# A nanobody against human CD48

The target is the Ig-like C2-type domain of human CD48: PKPVIKIEKIEDMDDNCYLKLSCVIPGESVNYTWYGDKRPFPKELQNSVLETTLMPHNYSRCYTCQVSNSVSSKNGTVCLS

The starting nanobody, numbered sequentially along its chain, is: QVQLVESGGGLVQAGGSLRLSCAASGSTFGFLLMGWYRQAPGKQRELVATIFFVSVTLYADSVKGRFTISRDNAKNTVYLQMNSLKPEDTAVYYCRHATFEEGEYTKYWGQGTQVTVSS

Modelled complex:
Amino acid sequence: PKPVIKIEKIEDMDDNCYLKLSCVIPGESVNYTWYGDKRPFPKELQNSVLETTLMPHNYSRCYTCQVSNSVSSKNGTVCLS
Amino acid sequence: QVQLVESGGGLVQAGGSLRLSCAASGSTFGFLLMGWYRQAPGKQRELVATIFFVSVTLYADSVKGRFTISRDNAKNTVYLQMNSLKPEDTAVYYCRHATFEEGEYTKYWGQGTQVTVSS
């Protein structure tokens, strides 16, 4: 089955917008990789939950969560525009 | 420069309905956030409902199931349908838009429209 991305929180902040996403998949023992429009997110952010700040110079309109194990990988994507 | 004009406020009996409108005018590059906040006397302004980007909607827990936010992109207008109104919904309702504009996060507020719900 492919992962489902949920938008957990959106906060309007002074100079930017905070976004919290979760990548939901049934089962256990998967690795998570998040991608934005421009590039993969840093290794430190590769969890089932992505917390990120939308910045004027560097924001993504679509977010992809890739889940993988030793034999396969599946993607789920949510676009905010 | 963007101007936001709210309309549709007024006095209504508990259990009634109102529809608020927020028309945006002026030059914009697009909206990241389009929504409604409210402020009751003696309280801080609080989020009521927002449309994030095109279609992602979020509501305050206190209004879920009773209020519906929507938009008409051709008219640059956002609406708040308020049903099953309660006296605690009495507040000044403010339209708020925010967007990324020329590398900055630009925020706009309307002047506010009064909603009064009598018991």

Every structure and binding outcome here comes from a computed prediction of the interface, not from a measurement.

## The binder's CDR2 and CDR3 loops

Does Y105L retain, exceed or fall short of the binding of the starting design, our current lead? It falls short, by prediction. The mutation replaces an aromatic ring and its hydroxyl with a smaller aliphatic group in CDR3. Neither nanobody settles convincingly on CD48, so no contact can explain the difference.

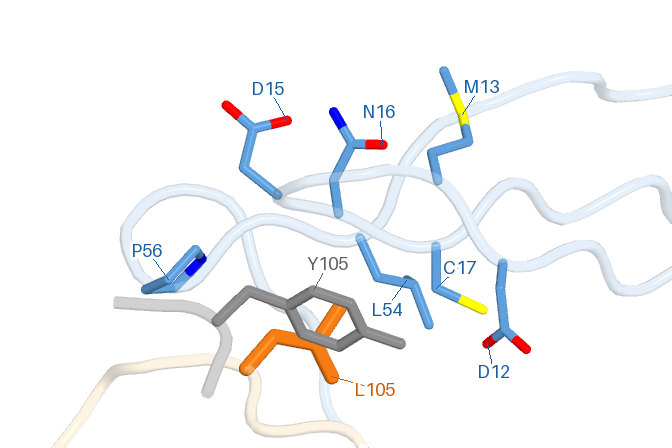
Y105L near target Asp12, Asp15, Asn16 and Cys17, with the old side chain gray, the new one orange and target residues blue. Each close-up shows one of several predicted models, with close polar atoms joined by dashes; the text follows the consensus of the predictions, so the two can differ.

Would F53Y/F100D/K107M disrupt binding? Yes, predicted binding suffers. The variant adds a hydroxyl in CDR2, while CDR3 exchanges a ring for an acid and loses a positive charge. There is again no reliable pose, and we cannot tell which mutation is responsible.

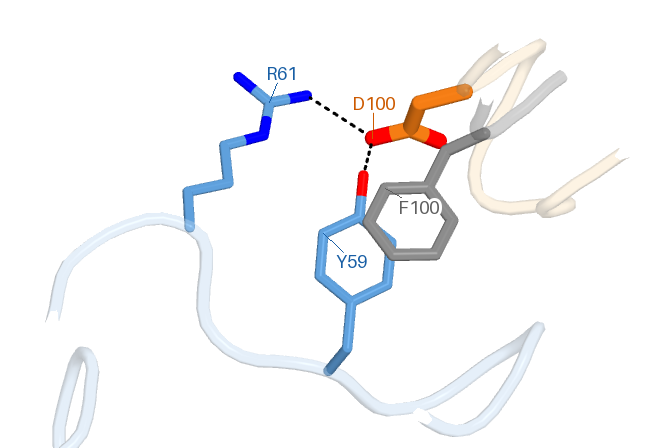
F100D near target Tyr59 and Arg61, with the old binder laid onto the new pose.

Is the V54G variant a better binder than the current lead? No, they are predicted to be on par. With the branched side chain gone from CDR2, Gly54 just grazes target Ser81. That faint contact brings no clear gain, and we keep the starting design.

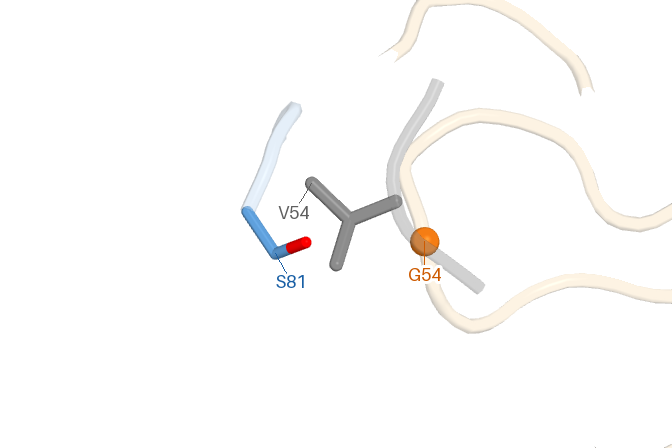
V54G beside target Ser81.

True or false: with F53K, the nanobody no longer binds as well as the current lead? True, it is expected to bind less well. A flexible, charged side chain replaces a hydrophobic ring in CDR2, but with no trustworthy placement before or after, the reason stays open.

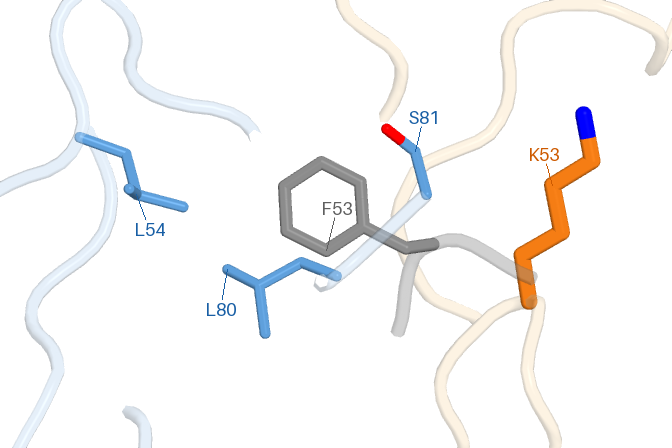
F53K near target Leu54, Leu80 and Ser81.

What is your best estimate for F53K/V54G/E104G: does it strengthen, weaken or preserve binding? It strengthens it, by this computed estimate, and all three mutations enter the current lead. A defined pose now emerges. Binder Lys53 and Gly54 form backbone-to-backbone hydrogen bonds with target Leu80, Lys53 rests against target Ser81, and Gly104 in CDR3 brushes target Pro56.

Glycine may let CDR2 bend to meet the target's backbone, and removing Glu104 may ease crowding or repulsion near an acidic target loop. Neither F53K nor V54G helps alone, however, and E104G is not tested alone, so the credit belongs to the combination.

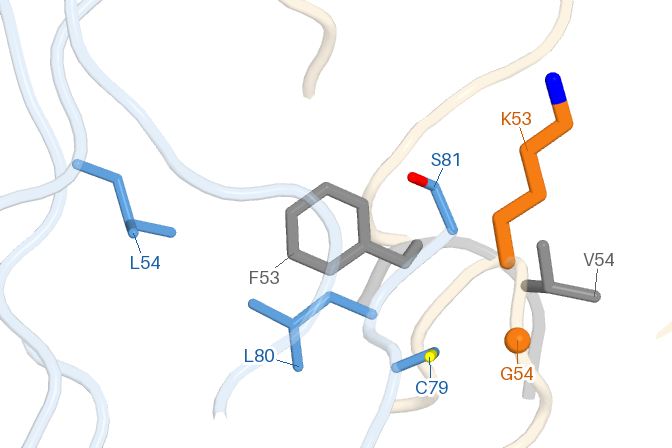
F53K and V54G beside target Cys79, Leu80 and Ser81.

## The target's Asp12 loop and neighbouring surfaces

How would you characterise Y105L in this new background? Predicted binding is severely impaired. In the current lead, binder Tyr105 hydrogen-bonds to target Asp12 and lies against Asp12, Asp15, Asn16 and Cys17. Leucine offers neither the hydroxyl nor the broad, flat face, which plausibly explains why the pose dissolves.

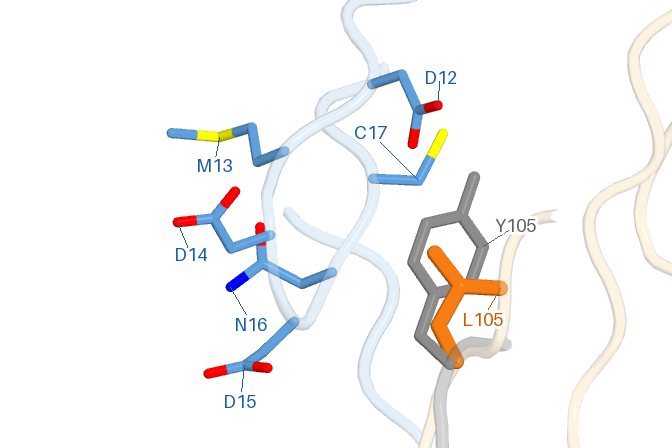
Y105L laid onto the earlier design's pose, beside target Asp12 through Cys17.

Does T50S/F52H/G54S match, exceed or fall short of the current lead? It falls short in the prediction, with no dependable pose. All three positions are in CDR2: Thr50 grazes target Ile10, Phe52 nestles against Ile7, Ile10 and Leu80, and Gly54 bonds to the Leu80 backbone. Polar histidine seems ill suited to that greasy patch, and serine at 54 may restrict the loop, but the effects cannot be separated.

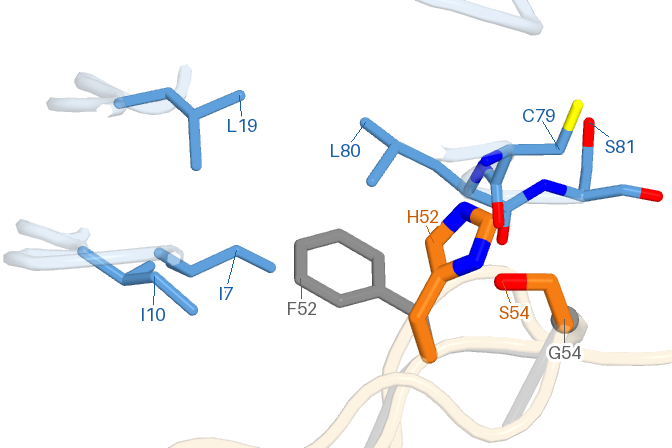
F52H and G54S laid onto the earlier design's pose, near target Ile7, Ile10, Leu19 and Leu80.

Would G104W disrupt binding? Yes, the model says it does. Binder Gly104 only brushes target Pro56, which might suggest a gap to fill, yet with tryptophan no clear pose survives. Perhaps the indole is too large, or CDR3 needs the backbone freedom of glycine here.

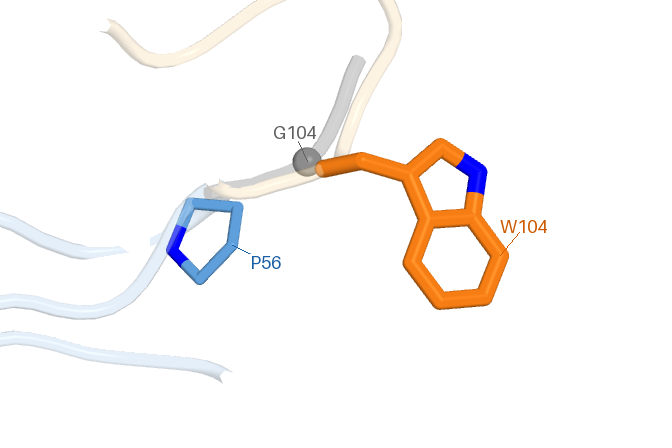
G104W beside target Pro56.

Is L58A/F100T/G103Q a better binder than the current lead? No, it is predicted to be a far poorer one, and its placement becomes uncertain. Binder Leu58 in CDR2 covers target Ile7, Lys9 and Ile10. In CDR3, Phe100 sits against Leu54, Met55, Pro56 and Tyr59, while Gly103 skims Pro56 and His57. Shrinking the hydrophobic side chains probably strips packing from both loops, though the added glutamine could also contribute.

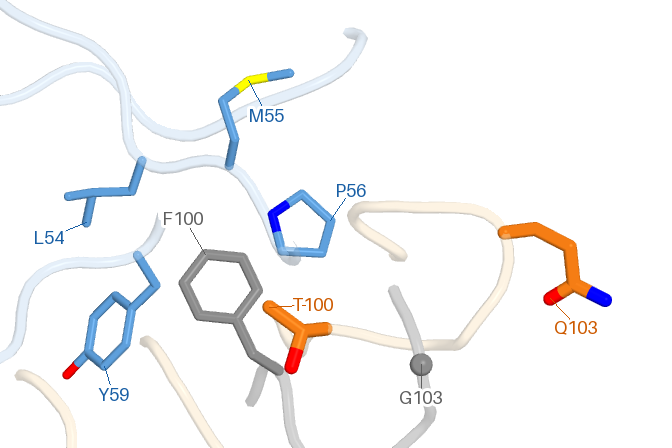
F100T and G103Q near target Leu54, Met55, Pro56 and Tyr59.

## The target's Ile7–Ile10 strand and C-terminal end

True or false: with F52L, the nanobody no longer binds as well as the current lead? True, its computed binding is weaker and the pose is no longer secure. Leucine is still hydrophobic, so greasiness alone appears insufficient. Binder Phe52 spans target Ile7, Ile10 and Leu80, and this single mutation suggests that the ring's size and shape matter.

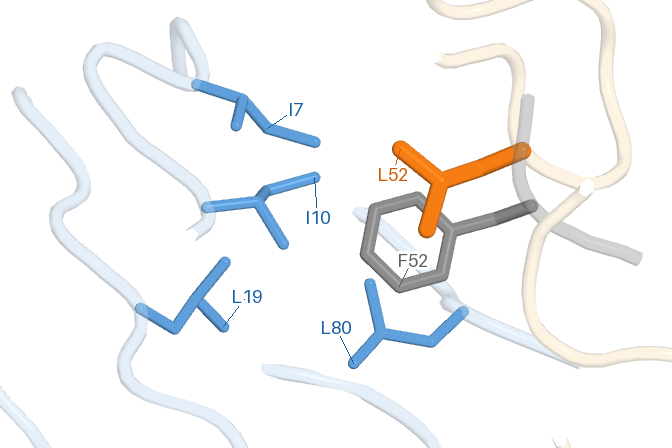
F52L among target Ile7, Ile10, Leu19 and Leu80.

Would you estimate that V56Y strengthens, weakens or preserves binding? It weakens it, by prediction. Val56 in CDR2 fits against target Ile7 and Val78, a compact nonpolar side chain meeting others of its kind. Tyrosine leaves no well-defined pose, possibly because its ring is too long for the space.

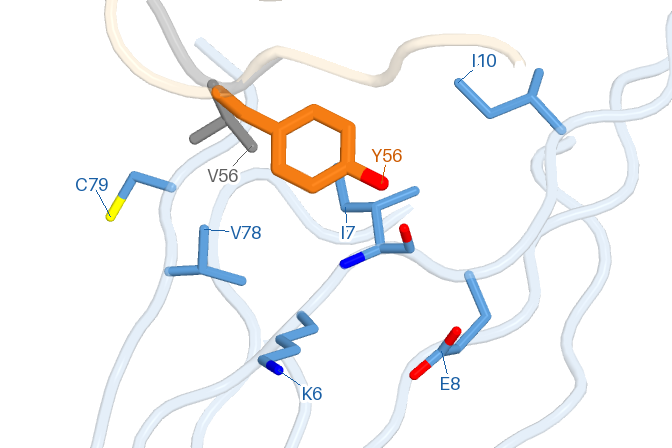
V56Y laid onto the earlier design's pose, near target Ile7, Val78 and Cys79.

How would you characterise K53H? Modelled binding is impaired, and the pose becomes unreliable. Binder Lys53 leans on target Ser81 and hydrogen-bonds to Leu80 through its backbone. Histidine has the same backbone atoms, so that bond does not explain the result. Lysine's flexibility or positive charge may suit the end of the target chain, though no salt bridge is seen.

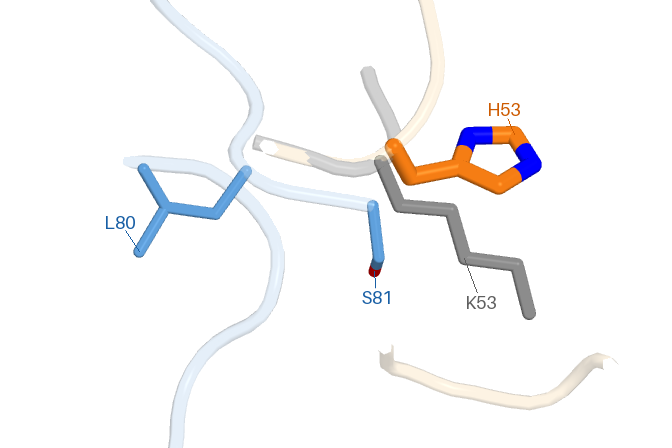
K53H beside target Leu80 and Ser81.

Does L58Y retain, exceed or fall short of the current lead's binding? It is predicted to exceed it, and Tyr58 is carried forward. Leucine already covers target Ile7, Lys9 and Ile10; tyrosine keeps those contacts and also reaches Glu8. A flat ring with a polar tip seems well matched to a strand that mixes hydrophobic and charged residues. Compare binder position 56, close by, where the same ring is unfavourable.

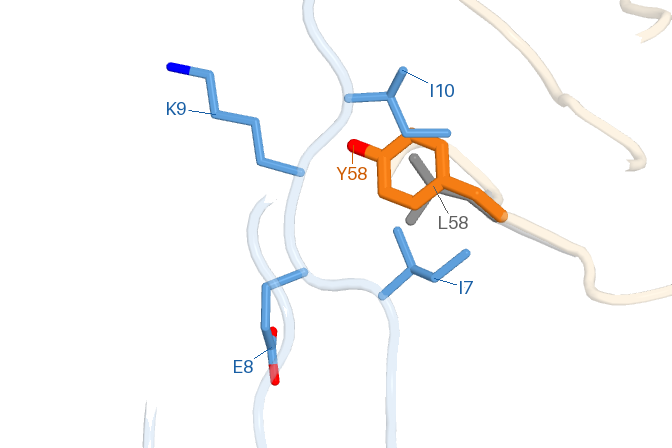
L58Y along target Ile7, Glu8, Lys9 and Ile10.

## The binder's loops, at and behind the contact surface

Would T99L disrupt binding? Yes, and the predicted loss is large. Thr99 in CDR3 has no persistent contact with CD48, yet with leucine the nanobody has no convincing pose. The contacts do not explain this. An indirect effect on the loop that presents Phe100 is conceivable, at least in this background.

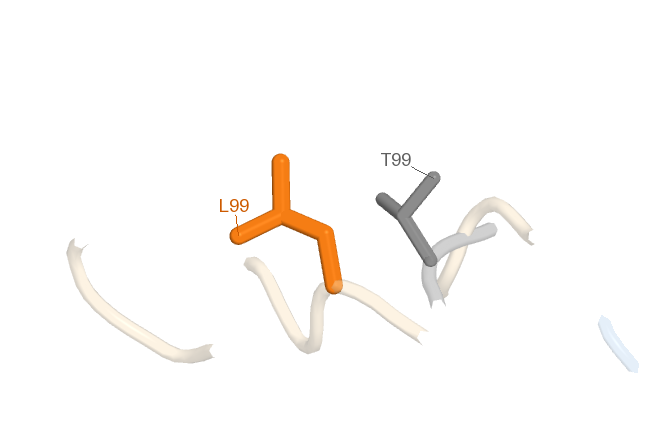
T99L, with no target residue close enough to be drawn.

Is K53L/G54I/F100A a better binder than the current lead? No, it is expected to be much poorer, with no settled pose. Binder Lys53 and Gly54 supply the backbone bonds to target Leu80, and a branched isoleucine could hinder that close approach. Alanine at 100 also removes the ring lying against target Leu54, Met55, Pro56 and Tyr59. Any of these changes could contribute.

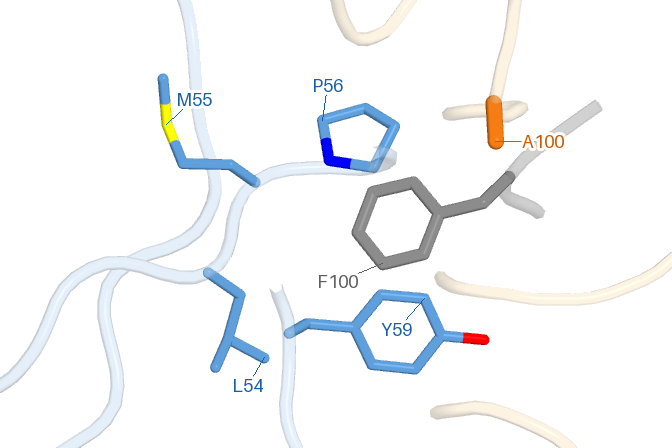
F100A near target Leu54, Met55, Pro56 and Tyr59.

True or false: with T50M/K53Y/Y105F, the nanobody no longer binds as well as the current lead? True, predicted binding declines, although the pose holds. Binder Met50 touches target Ile10 as threonine does, and Tyr53 keeps both the Leu80 backbone bond and the Ser81 contact. Phe105 still lies against target Asp15, Asn16 and Cys17, but loses the hydrogen bond and packing with Asp12. The missing hydroxyl is the most visible suspect, though the other mutations may share the cost.

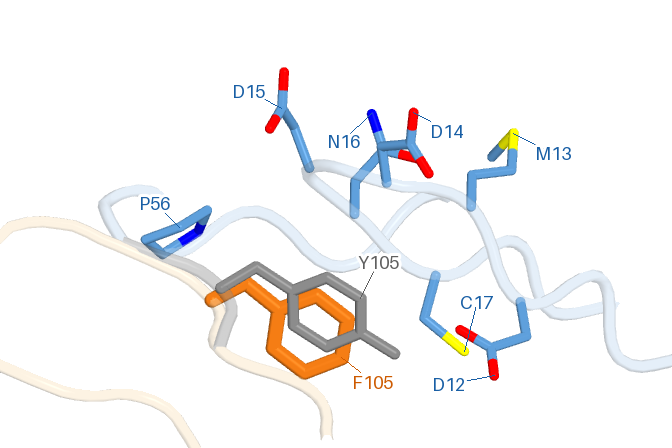
Y105F beside target Asp12, Asp15, Asn16 and Cys17.

What is your estimate for V56Y/R96H/Y105Q: stronger, weaker or preserved binding? Much weaker, by the computation, and no reliable pose remains. Binder Arg96, at the base of CDR3, forms a salt bridge with target Asp12 that the shorter, mostly neutral histidine is unlikely to sustain. Glutamine at 105 removes the ring from the same target loop, and V56Y, next to target Ile7 and Val78, is already unfavourable alone. We cannot apportion the loss among them.

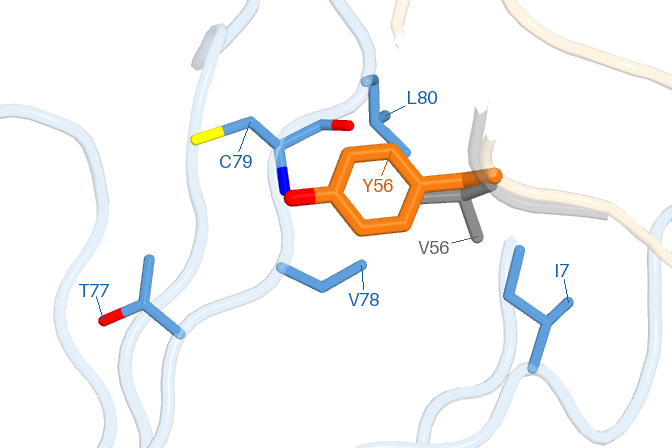
V56Y laid onto the earlier design's pose, near target Ile7, Val78 and Leu80.

How would you characterise S55G? Predicted binding is greatly improved, and Gly55 joins the current lead. Neither serine nor glycine makes a lasting contact with the target at this CDR2 position, so direct contacts do not account for the gain. A second glycine next to Gly54 may let the loop turn more comfortably while its neighbours engage CD48.

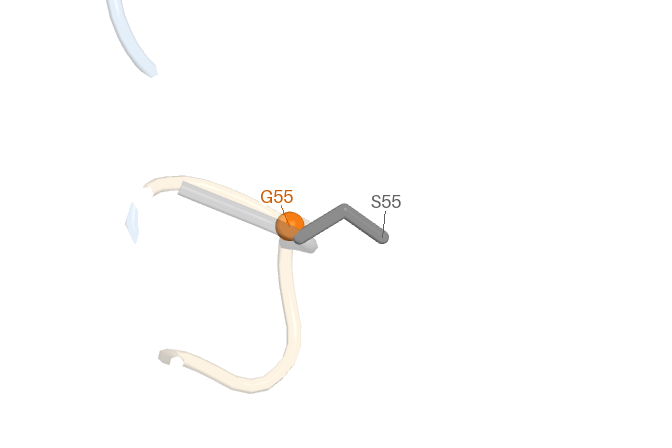
S55G, with no target residue close enough to be drawn.

Does M34Q/T99L/E101T retain, exceed or fall short of the current lead's binding? It retains it, as far as the prediction can tell, and the lead stays as it is. Position 34 in CDR1 and positions 99 and 101 in CDR3 make no steady target contact before or after. Elsewhere, binder Leu47 gains a contact with target Ile10, while Phe52 loses one with Leu19.

Notice that T99L, so costly earlier, is tolerated here. Gly55 or the accompanying mutations may compensate, so leucine at 99 is not unfavourable in every setting.

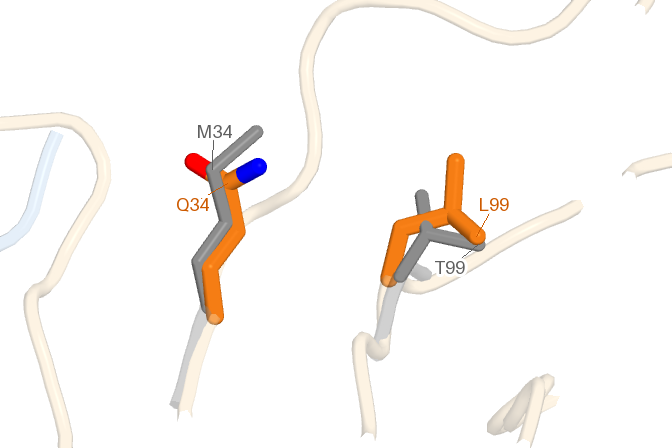
M34Q and T99L, with no target residue close enough to be drawn.

## What CD48 asks of a binder

The best design overall carries F53K/V54G/S55G/L58Y/E104G. It is predicted to bind far better than the starting nanobody, with moderate confidence in the modelled interface.

Its sequence is: QVQLVESGGGLVQAGGSLRLSCAASGSTFGFLLMGWYRQAPGKQRELVATIFKGGVTYYADSVKGRFTISRDNAKNTVYLQMNSLKPEDTAVYYCRHATFEEGGYTKYWGQGTQVTVSS

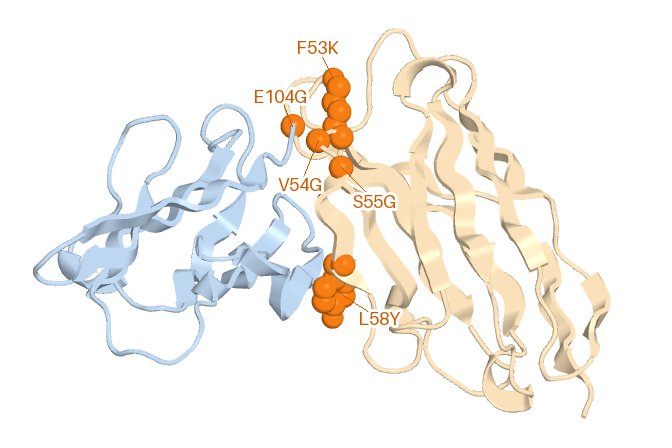
The whole final complex, with the target pale blue, the binder pale orange and side chains that differ from the start shown as orange spheres.

The predictions favor a CDR2 that covers the target's hydrophobic patch with side chains of the right size. Binder Phe52 is central, meeting target Ile7, Ile10, Leu19, Leu54 and Leu80. Around it, compact Val56 fits against Ile7 and Val78, aromatic Tyr58 lies along Ile7 to Ile10, and Thr50 touches Ile10. They also favor Lys53 followed by glycines at 54 and 55, with the backbone of 53 and 54 hydrogen-bonded to target Leu80.

In CDR3, the favored design answers target Asp12 with a positive charge from Arg96 and a hydroxyl from Tyr105, whose ring also covers Asp15 to Cys17. Binder Lys107 hydrogen-bonds to the backbone of target Met13. Phe100 supplies a hydrophobic ring for target Leu54 to Pro56 and Tyr59, while Leu32 in CDR1 meets Tyr59 and Leu80. The cases for Arg96, Phe100 and Lys107 rest on contacts and combined mutations, and Leu32 is never varied.

The predictions argue against leucine in place of the rings at binder positions 52 and 105, histidine at 53, and bulky aromatics at 56 and 104. Less directly, they discourage side chains at 54 and small residues at 100. Positions that make no target contact also deserve care, since mutations at 55 and 99 can shift computed binding sharply.